The target was a bacterial DUF4376 domain-containing protein.

Target sequence: MNRKVAIFNFDGSFNKFEDNRTIVEAQNQNIEIAREQCTKTINDSGIDSTTQQNASLGIYPPERCEAIKSYISACRNEYLRCKALILSAQTNDEADAVQFVAPPVPEGI

Starting nanobody sequence: QLQLVESGGGLVQAGGSMRLSCAASRNLDNILVGWHRQAPGKQRELVAKIVFDITYYADSVKGRFTISRDNTKNTVYLQMNSLKVEDTAVYYCAALELETDDDYWGQGTQVTVSS

Modelled complex:
Amino acid sequence: MNRKVAIFNFDGSFNKFEDNRTIVEAQNQNIEIAREQCTKTINDSGIDSTTQQNASLGIYPPERCEAIKSYISACRNEYLRCKALILSAQTNDEADAVQFVAPPVPEGI
Amino acid sequence: QLQLVESGGGLVQAGGSMRLSCAASRNLDNILVGWHRQAPGKQRELVAKIVFDITYYADSVKGRFTISRDNTKNTVYLQMNSLKVEDTAVYYCAALELETDDDYWGQGTQVTVSS
């Protein structure tokens, strides 16, 4: 996603990069980035949609089912933390500074 | 479904203090709560909001108003100090559920600041 545009002087030479986004555009952009990072984090831990469904159905040993569900919940809670911070941002830079921090992957998933 | 009930409004002299309460029908986990106000003939404006430990205040109320939350009572407060006649408005509690983007509004409570 592009955050800035190139600005040129009257003579055609490069001047600077400038942020032309509204605060709402910057917020929406960063919420989507955080959502994508949440999805990627869950997938990278090996919890695909089949694994998620099996855990909710209780197919694995109970400890594994709970570990999977708890990890998904931890990832979604981190996404919601990011969303709250982004929605509270006053400037585009504040919204851009919010980073998704992947929860540690527990053993045995 | 989330129900919000405001209380604490009324009449107060300029320079006085007042505390508004917004009682929610369930816990406020992952819910952003804001106080908005609407003066006669004006558009509704955000006054303050709180989510987790993050707070925001409109410039017109900074240093005079404090938003806080008591999660054990599912209640958000707006402490209003050094009240001015221009603070006269109907104050609304609003909530945004972060997971669903559903929003909810209370019925409002009148605050009248007399000179």

All structures and binding outcomes described here were computed, not measured.

The first design carried L98->F in CDR3 and was predicted to bind far worse than the starting nanobody, which served as the initial reference. L98 had formed a backbone hydrogen bond to target K83 and rested against target A84. With phenylalanine, the binder could not be placed reliably on the target. The larger ring may have crowded the helix and displaced the loop backbone.

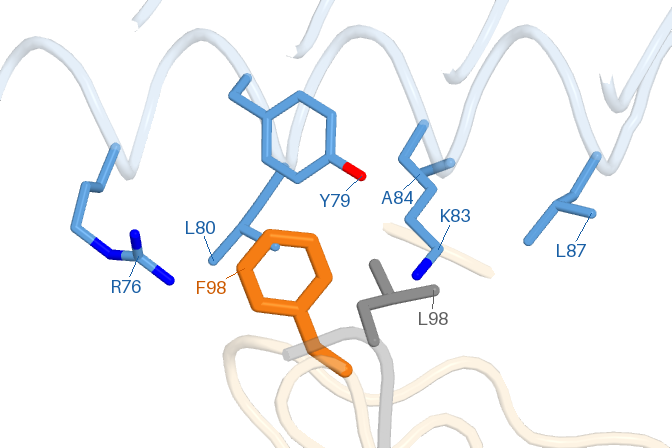
L98->F laid onto the reference pose, with the old side chain in gray, the new one in orange and target residues, including L80, K83, A84 and L87, in blue. Here and below, any dashes link polar atoms that lie close in one sampled model; the description keeps to bonds found in a majority of the models.

In predicted binding, the CDR2 variant F52->Y outperformed the reference. Phenylalanine had touched target L80, R81 and A84, whereas tyrosine kept only A84, which binder I54 now also reached. The added hydroxyl had no identified hydrogen-bond partner, so the contacts did not clearly explain the gain. This design became the reference.

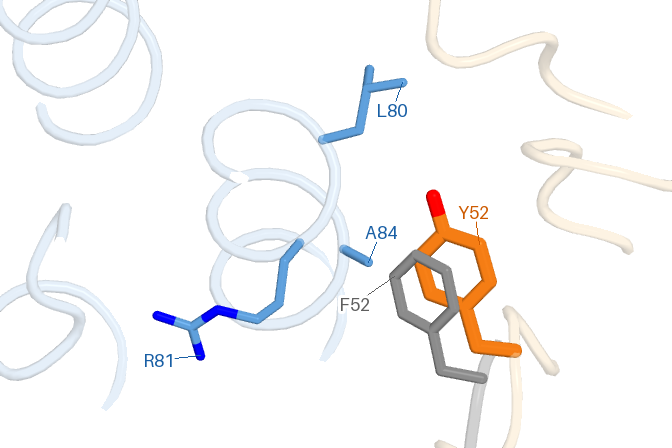
F52->Y beside target L80, R81 and A84.

K49->V, also in CDR2, seemed to diminish modelled affinity sharply and was not kept. The lysine had donated a hydrogen bond to the backbone of target L87, and the valine variant yielded no dependable binding geometry. A short, branched hydrocarbon has neither the reach of lysine nor its amino group, which probably accounted for the loss.

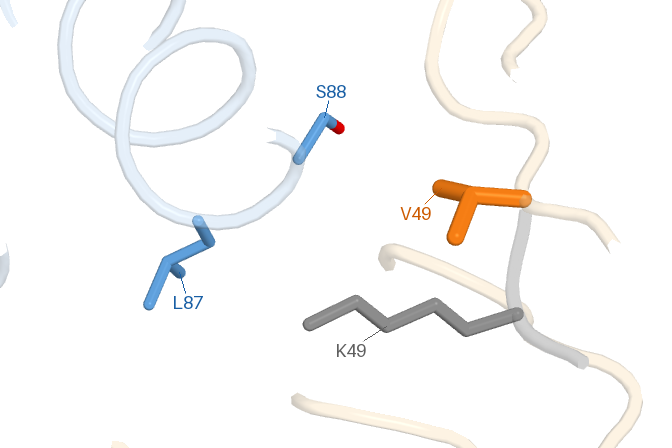
K49->V with target L87 and S88.

The CDR3 mutation D101->Y appeared to hurt predicted binding severely, and the reference stood. Aspartate had formed a salt bridge with target K83, while the tyrosine variant had no well-defined position on the target. A bulky, neutral ring cannot balance the charge of a lysine, suggesting that the ion pair helped to anchor the loop.

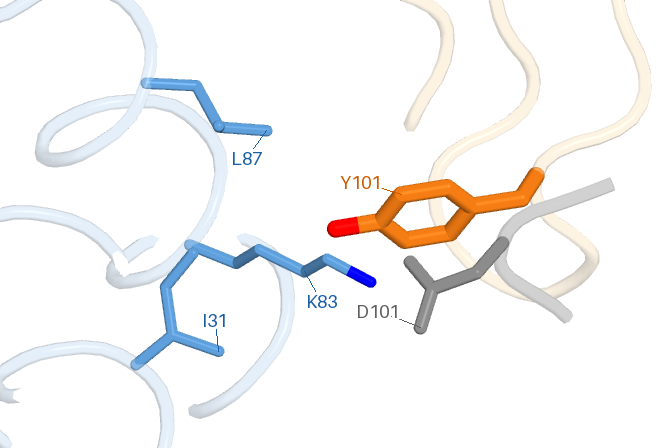
D101->Y with target I31, K83 and L87.

Following L98->K, computed binding was greatly reduced, so leucine was retained. In the current reference, L98 lay against target K83 and hydrogen-bonded to it through the binder backbone. No credible complex emerged for the variant, plausibly because the mutation replaced a hydrophobic contact with a positive charge next to the target's own lysine.

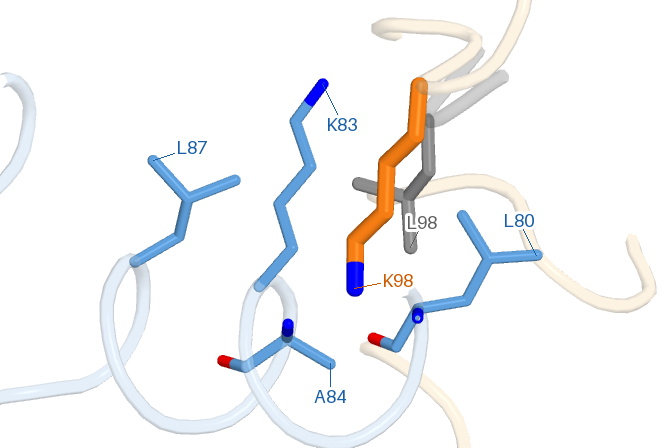
L98->K laid onto the reference pose, near target L80, K83, A84 and L87.

Carrying L28->I in CDR1, Y56->T in CDR2 and L96->F in CDR3, the binder was predicted to bind far worse than the reference. Beforehand, L28 had made no consistent target contact, Y56 had leaned on target Q90, and L96 had only grazed target L87. The variant's placement was too uncertain to assign new contacts. The loss could not be traced to any one mutation, and the combination was dropped.

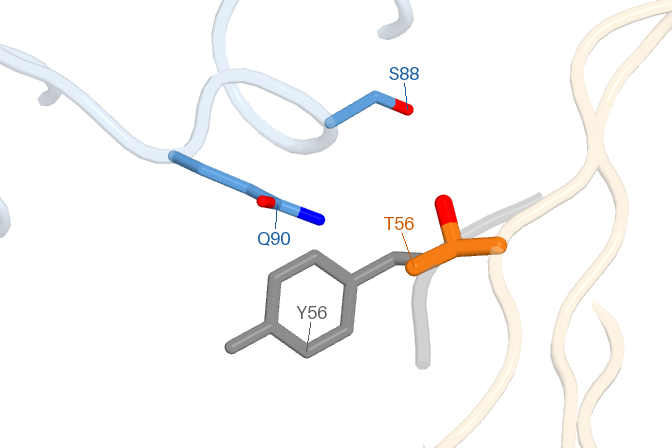
Y56->T near target S88 and Q90.

According to the prediction, the K49->M variant bound worse than the reference, and it was not carried forward. The hydrogen bond to the backbone of target L87 gave way to a packing contact with target S88. Methionine is long and flexible like lysine, which may explain why it cost less than valine, but its side chain cannot donate that bond.

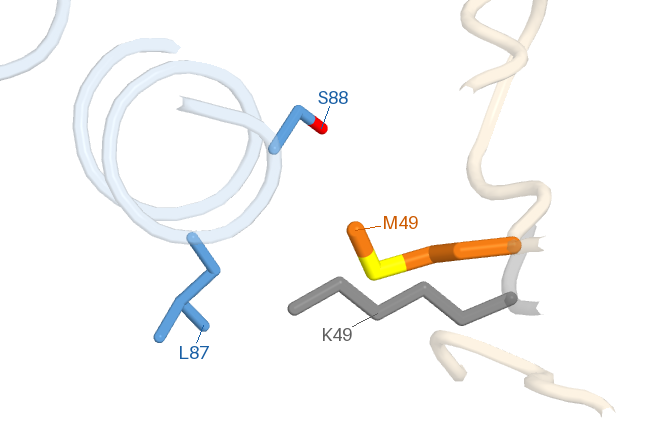
K49->M beside target L87 and S88.

The design combining Y52->F, Y56->V and L96->F surpassed the reference in modelled binding and replaced it. Binder residue 52 stayed against target A84. V56 kept the contact that tyrosine had made with target Q90 and added target S88, while F96 settled against target L87, which leucine had scarcely reached. Closer packing near the end of the target helix was a plausible cause, although the individual contributions were not separated. The result also showed that L96->F, present in the earlier combination, was tolerated alongside different mutations.

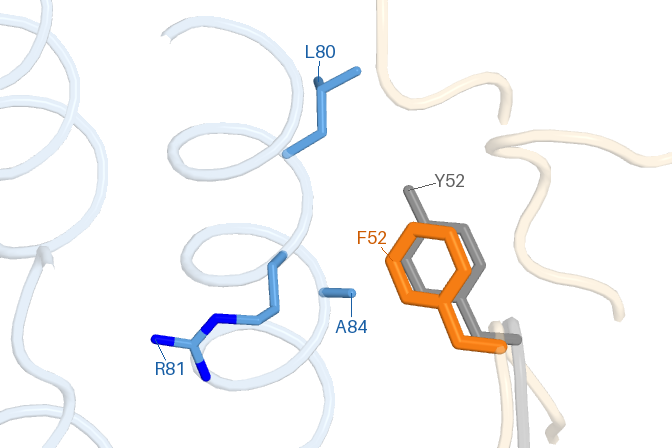
Y52->F with target L80, R81 and A84.

F96->Y seemed to leave predicted affinity essentially intact. Tyrosine preserved the contact with target L87 and also touched target K83, with no evident benefit from the addition. The aromatic ring common to both residues probably supplied the useful interaction, and the reference kept phenylalanine.

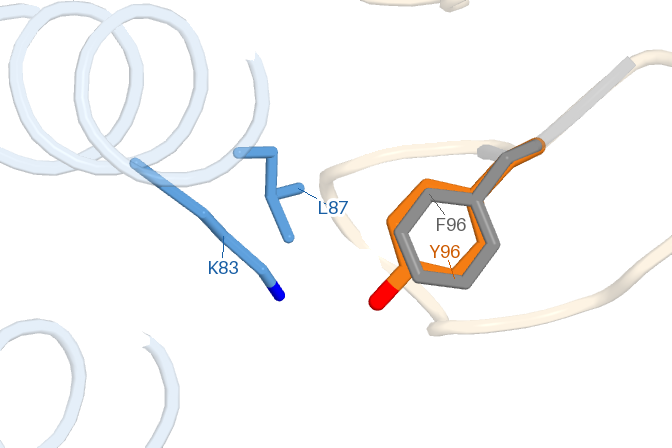
F96->Y beside target K83 and L87.

Together, N30->D in CDR1, I54->W in CDR2 and L98->V in CDR3 appeared to do great harm to computed binding. In the reference, N30 had contacted target L80, I54 had covered target A84 and L85, and L98 had engaged target K83 through packing and a backbone hydrogen bond. The variant gave no trustworthy bound arrangement. The new charge, the bulky indole or the shorter, branched valine could each have contributed, and none of the mutations was kept.

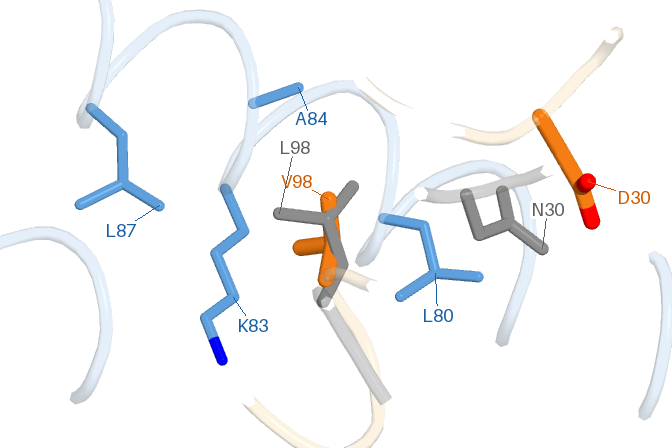
L98->V and N30->D with target L80, K83, A84 and L87.

After F52->Y was introduced again, now alongside binder V56 and F96, predicted binding was enhanced, and the design became the reference. Both rings lay against target A84, so the contacts offered no explanation. Tyrosine had nevertheless been favored over phenylalanine in two backgrounds. This implied that the earlier gain from the combined design had come from Y56->V, L96->F or both, in spite of Y52->F.

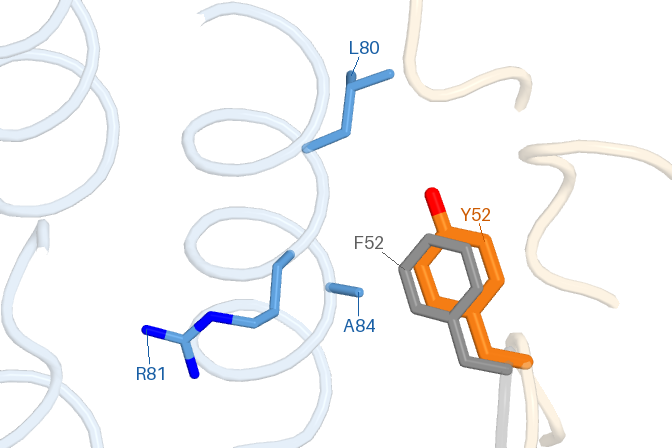
F52->Y near target L80, R81 and A84.

With Y52->W, the binder was expected to bind less well than the reference, and tyrosine stayed. Tryptophan extended beyond target A84 to target L80 and R81. Elsewhere, binder L98 gained a contact with target A84, while binder I54 lost its own. The larger ring may have disturbed the fit of its neighbors, and its wider coverage of the helix brought no advantage.

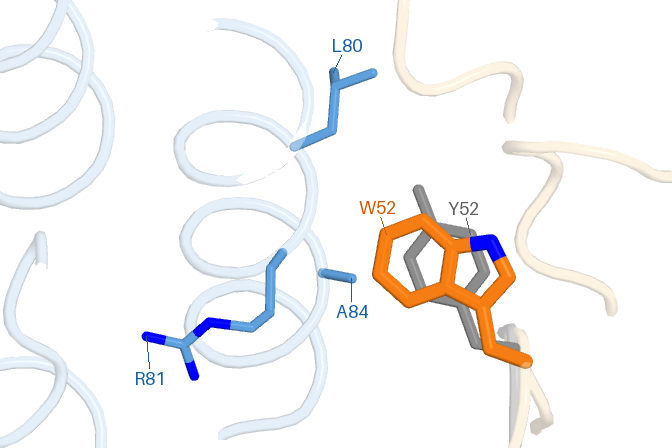
Y52->W with target L80, R81 and A84.

The K49->Y variant was predicted to bind far worse than the reference and was set aside. Lysine had again bonded to the backbone of target L87, whereas tyrosine left the complex poorly defined. Although tyrosine can donate a hydrogen bond, its rigid, uncharged ring was presumably a poor substitute for an amino group on a flexible chain.

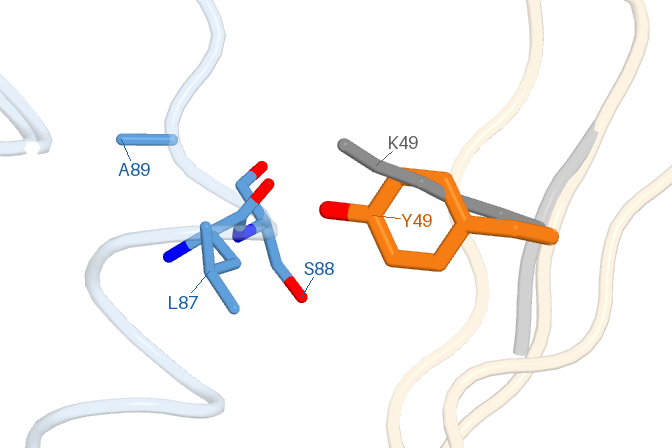
K49->Y laid onto the reference pose, near target L87, S88 and A89.

Modelled binding of the K49->L variant fell far short of the reference, so lysine remained. Like methionine, leucine contacted target S88 in place of the hydrogen bond to the backbone of target L87. Every replacement tried at this position had fared worse, suggesting that nonpolar packing could not make up for the polar interaction at the end of the helix.

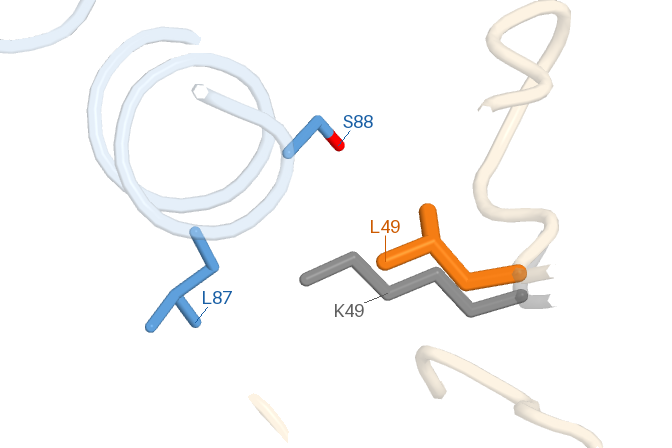
K49->L beside target L87 and S88.

F96->I seemed to lower computed affinity and was not adopted. Phenylalanine had rested on target L87, but isoleucine made no persistent contact with the target. Since leucine had also hardly reached that far, hydrophobicity alone appeared insufficient, and the length and broad face of an aromatic side chain were probably needed to span the gap.

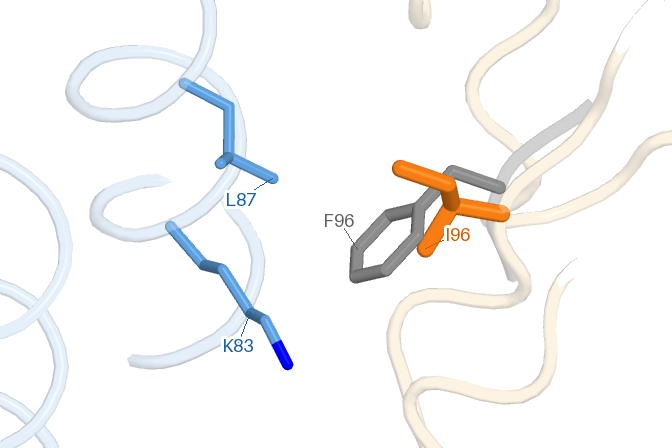
F96->I with target K83 and L87.

D101->L appeared to be very damaging to predicted binding, and aspartate was retained. The mutation removed the carboxylate that had paired with target K83, and no reliable placement was obtained. Leucine is much closer to aspartate in size than tyrosine is, so their similar outcomes pointed to the lost charge more than to added bulk.

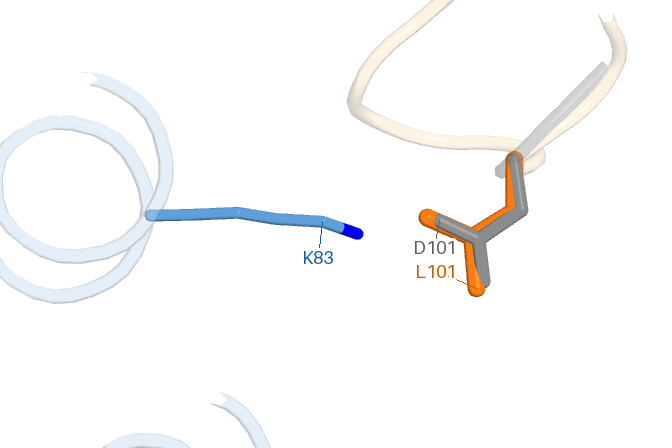
D101->L laid onto the reference pose, beside target K83.

Following F96->Y, this time with tyrosine at binder position 52, modelled binding was about the same as in the reference. Y96 maintained the contact with target L87, and it both touched and hydrogen-bonded to target K83. The new bond may have done little more than replace interactions with water. Phenylalanine again stayed in the reference.

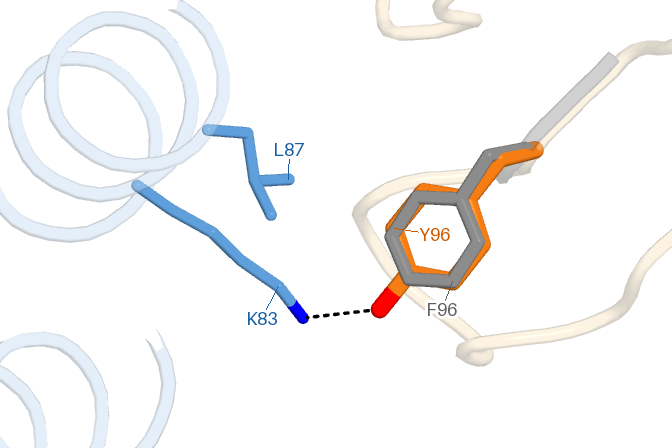
F96->Y near target K83 and L87.

Carrying L32->E in CDR1, the binder was predicted to bind far worse than the reference, and the mutation was not kept. Both leucine and glutamate only brushed target L87, but binder V56 lost its contact with target Q90. These small changes did not fully explain so large a loss. One possibility was that a carboxylate was costly to bury in nonpolar surroundings and shifted the binder's seating.

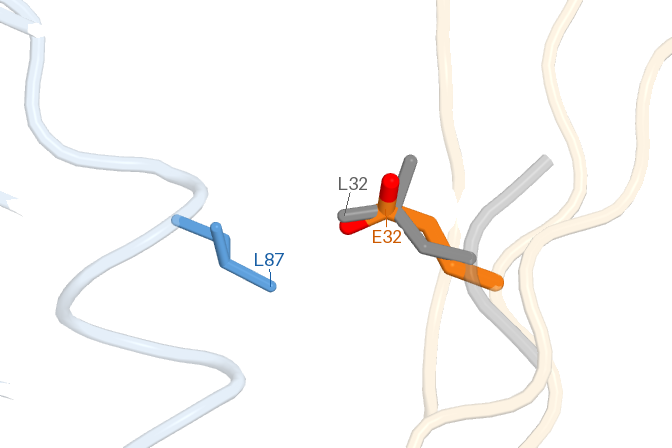
L32->E beside target L87.

The best design overall was the reference established by the second introduction of F52->Y. It differed from the starting nanobody by F52->Y, Y56->V and L96->F and was predicted to bind far better, with moderate confidence in the modelled interface.

Final nanobody sequence: QLQLVESGGGLVQAGGSMRLSCAASRNLDNILVGWHRQAPGKQRELVAKIVYDITVYADSVKGRFTISRDNTKNTVYLQMNSLKVEDTAVYYCAAFELETDDDYWGQGTQVTVSS

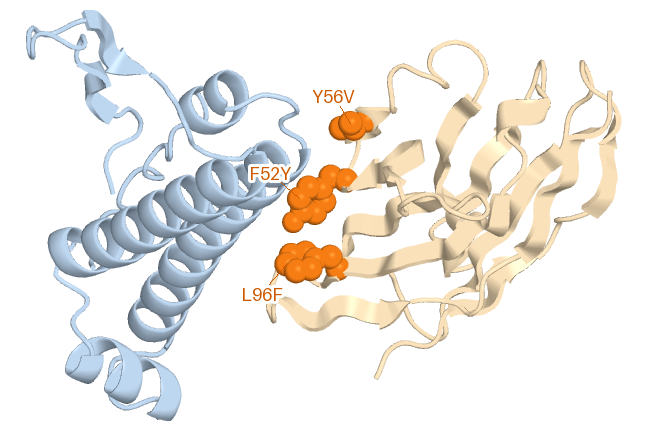
The whole final complex, with the target in pale blue, the binder in pale orange and the side chains that differ from the start as orange spheres.

Overall, the predictions favored a binder that covered the target's helical face from R76 to S88 and the adjoining Q90, combining polar anchors with closely fitted hydrophobic side chains. The best-supported anchors were binder K49, which bonded to the backbone of target L87, and binder D101, which paired with target K83. Binder L98 also engaged target K83 and was preferred to phenylalanine or lysine. Binder E99 formed a salt bridge with target R76, V51 met target A84, and I54 met target A84 and L85, but none of these binder positions was varied alone.

Around the anchors, the predictions favored tyrosine at binder position 52, against target A84, and phenylalanine or tyrosine at binder position 96, against target L87. Valine at binder position 56 fitted beside target S88 and Q90, although its effect was never isolated. The changes to avoid in the binder were replacing K49, removing the charge of D101, and placing bulk or positive charge at 98, tryptophan at 52, isoleucine at 96 or glutamate at 32. Additional contacts did not by themselves improve predicted binding.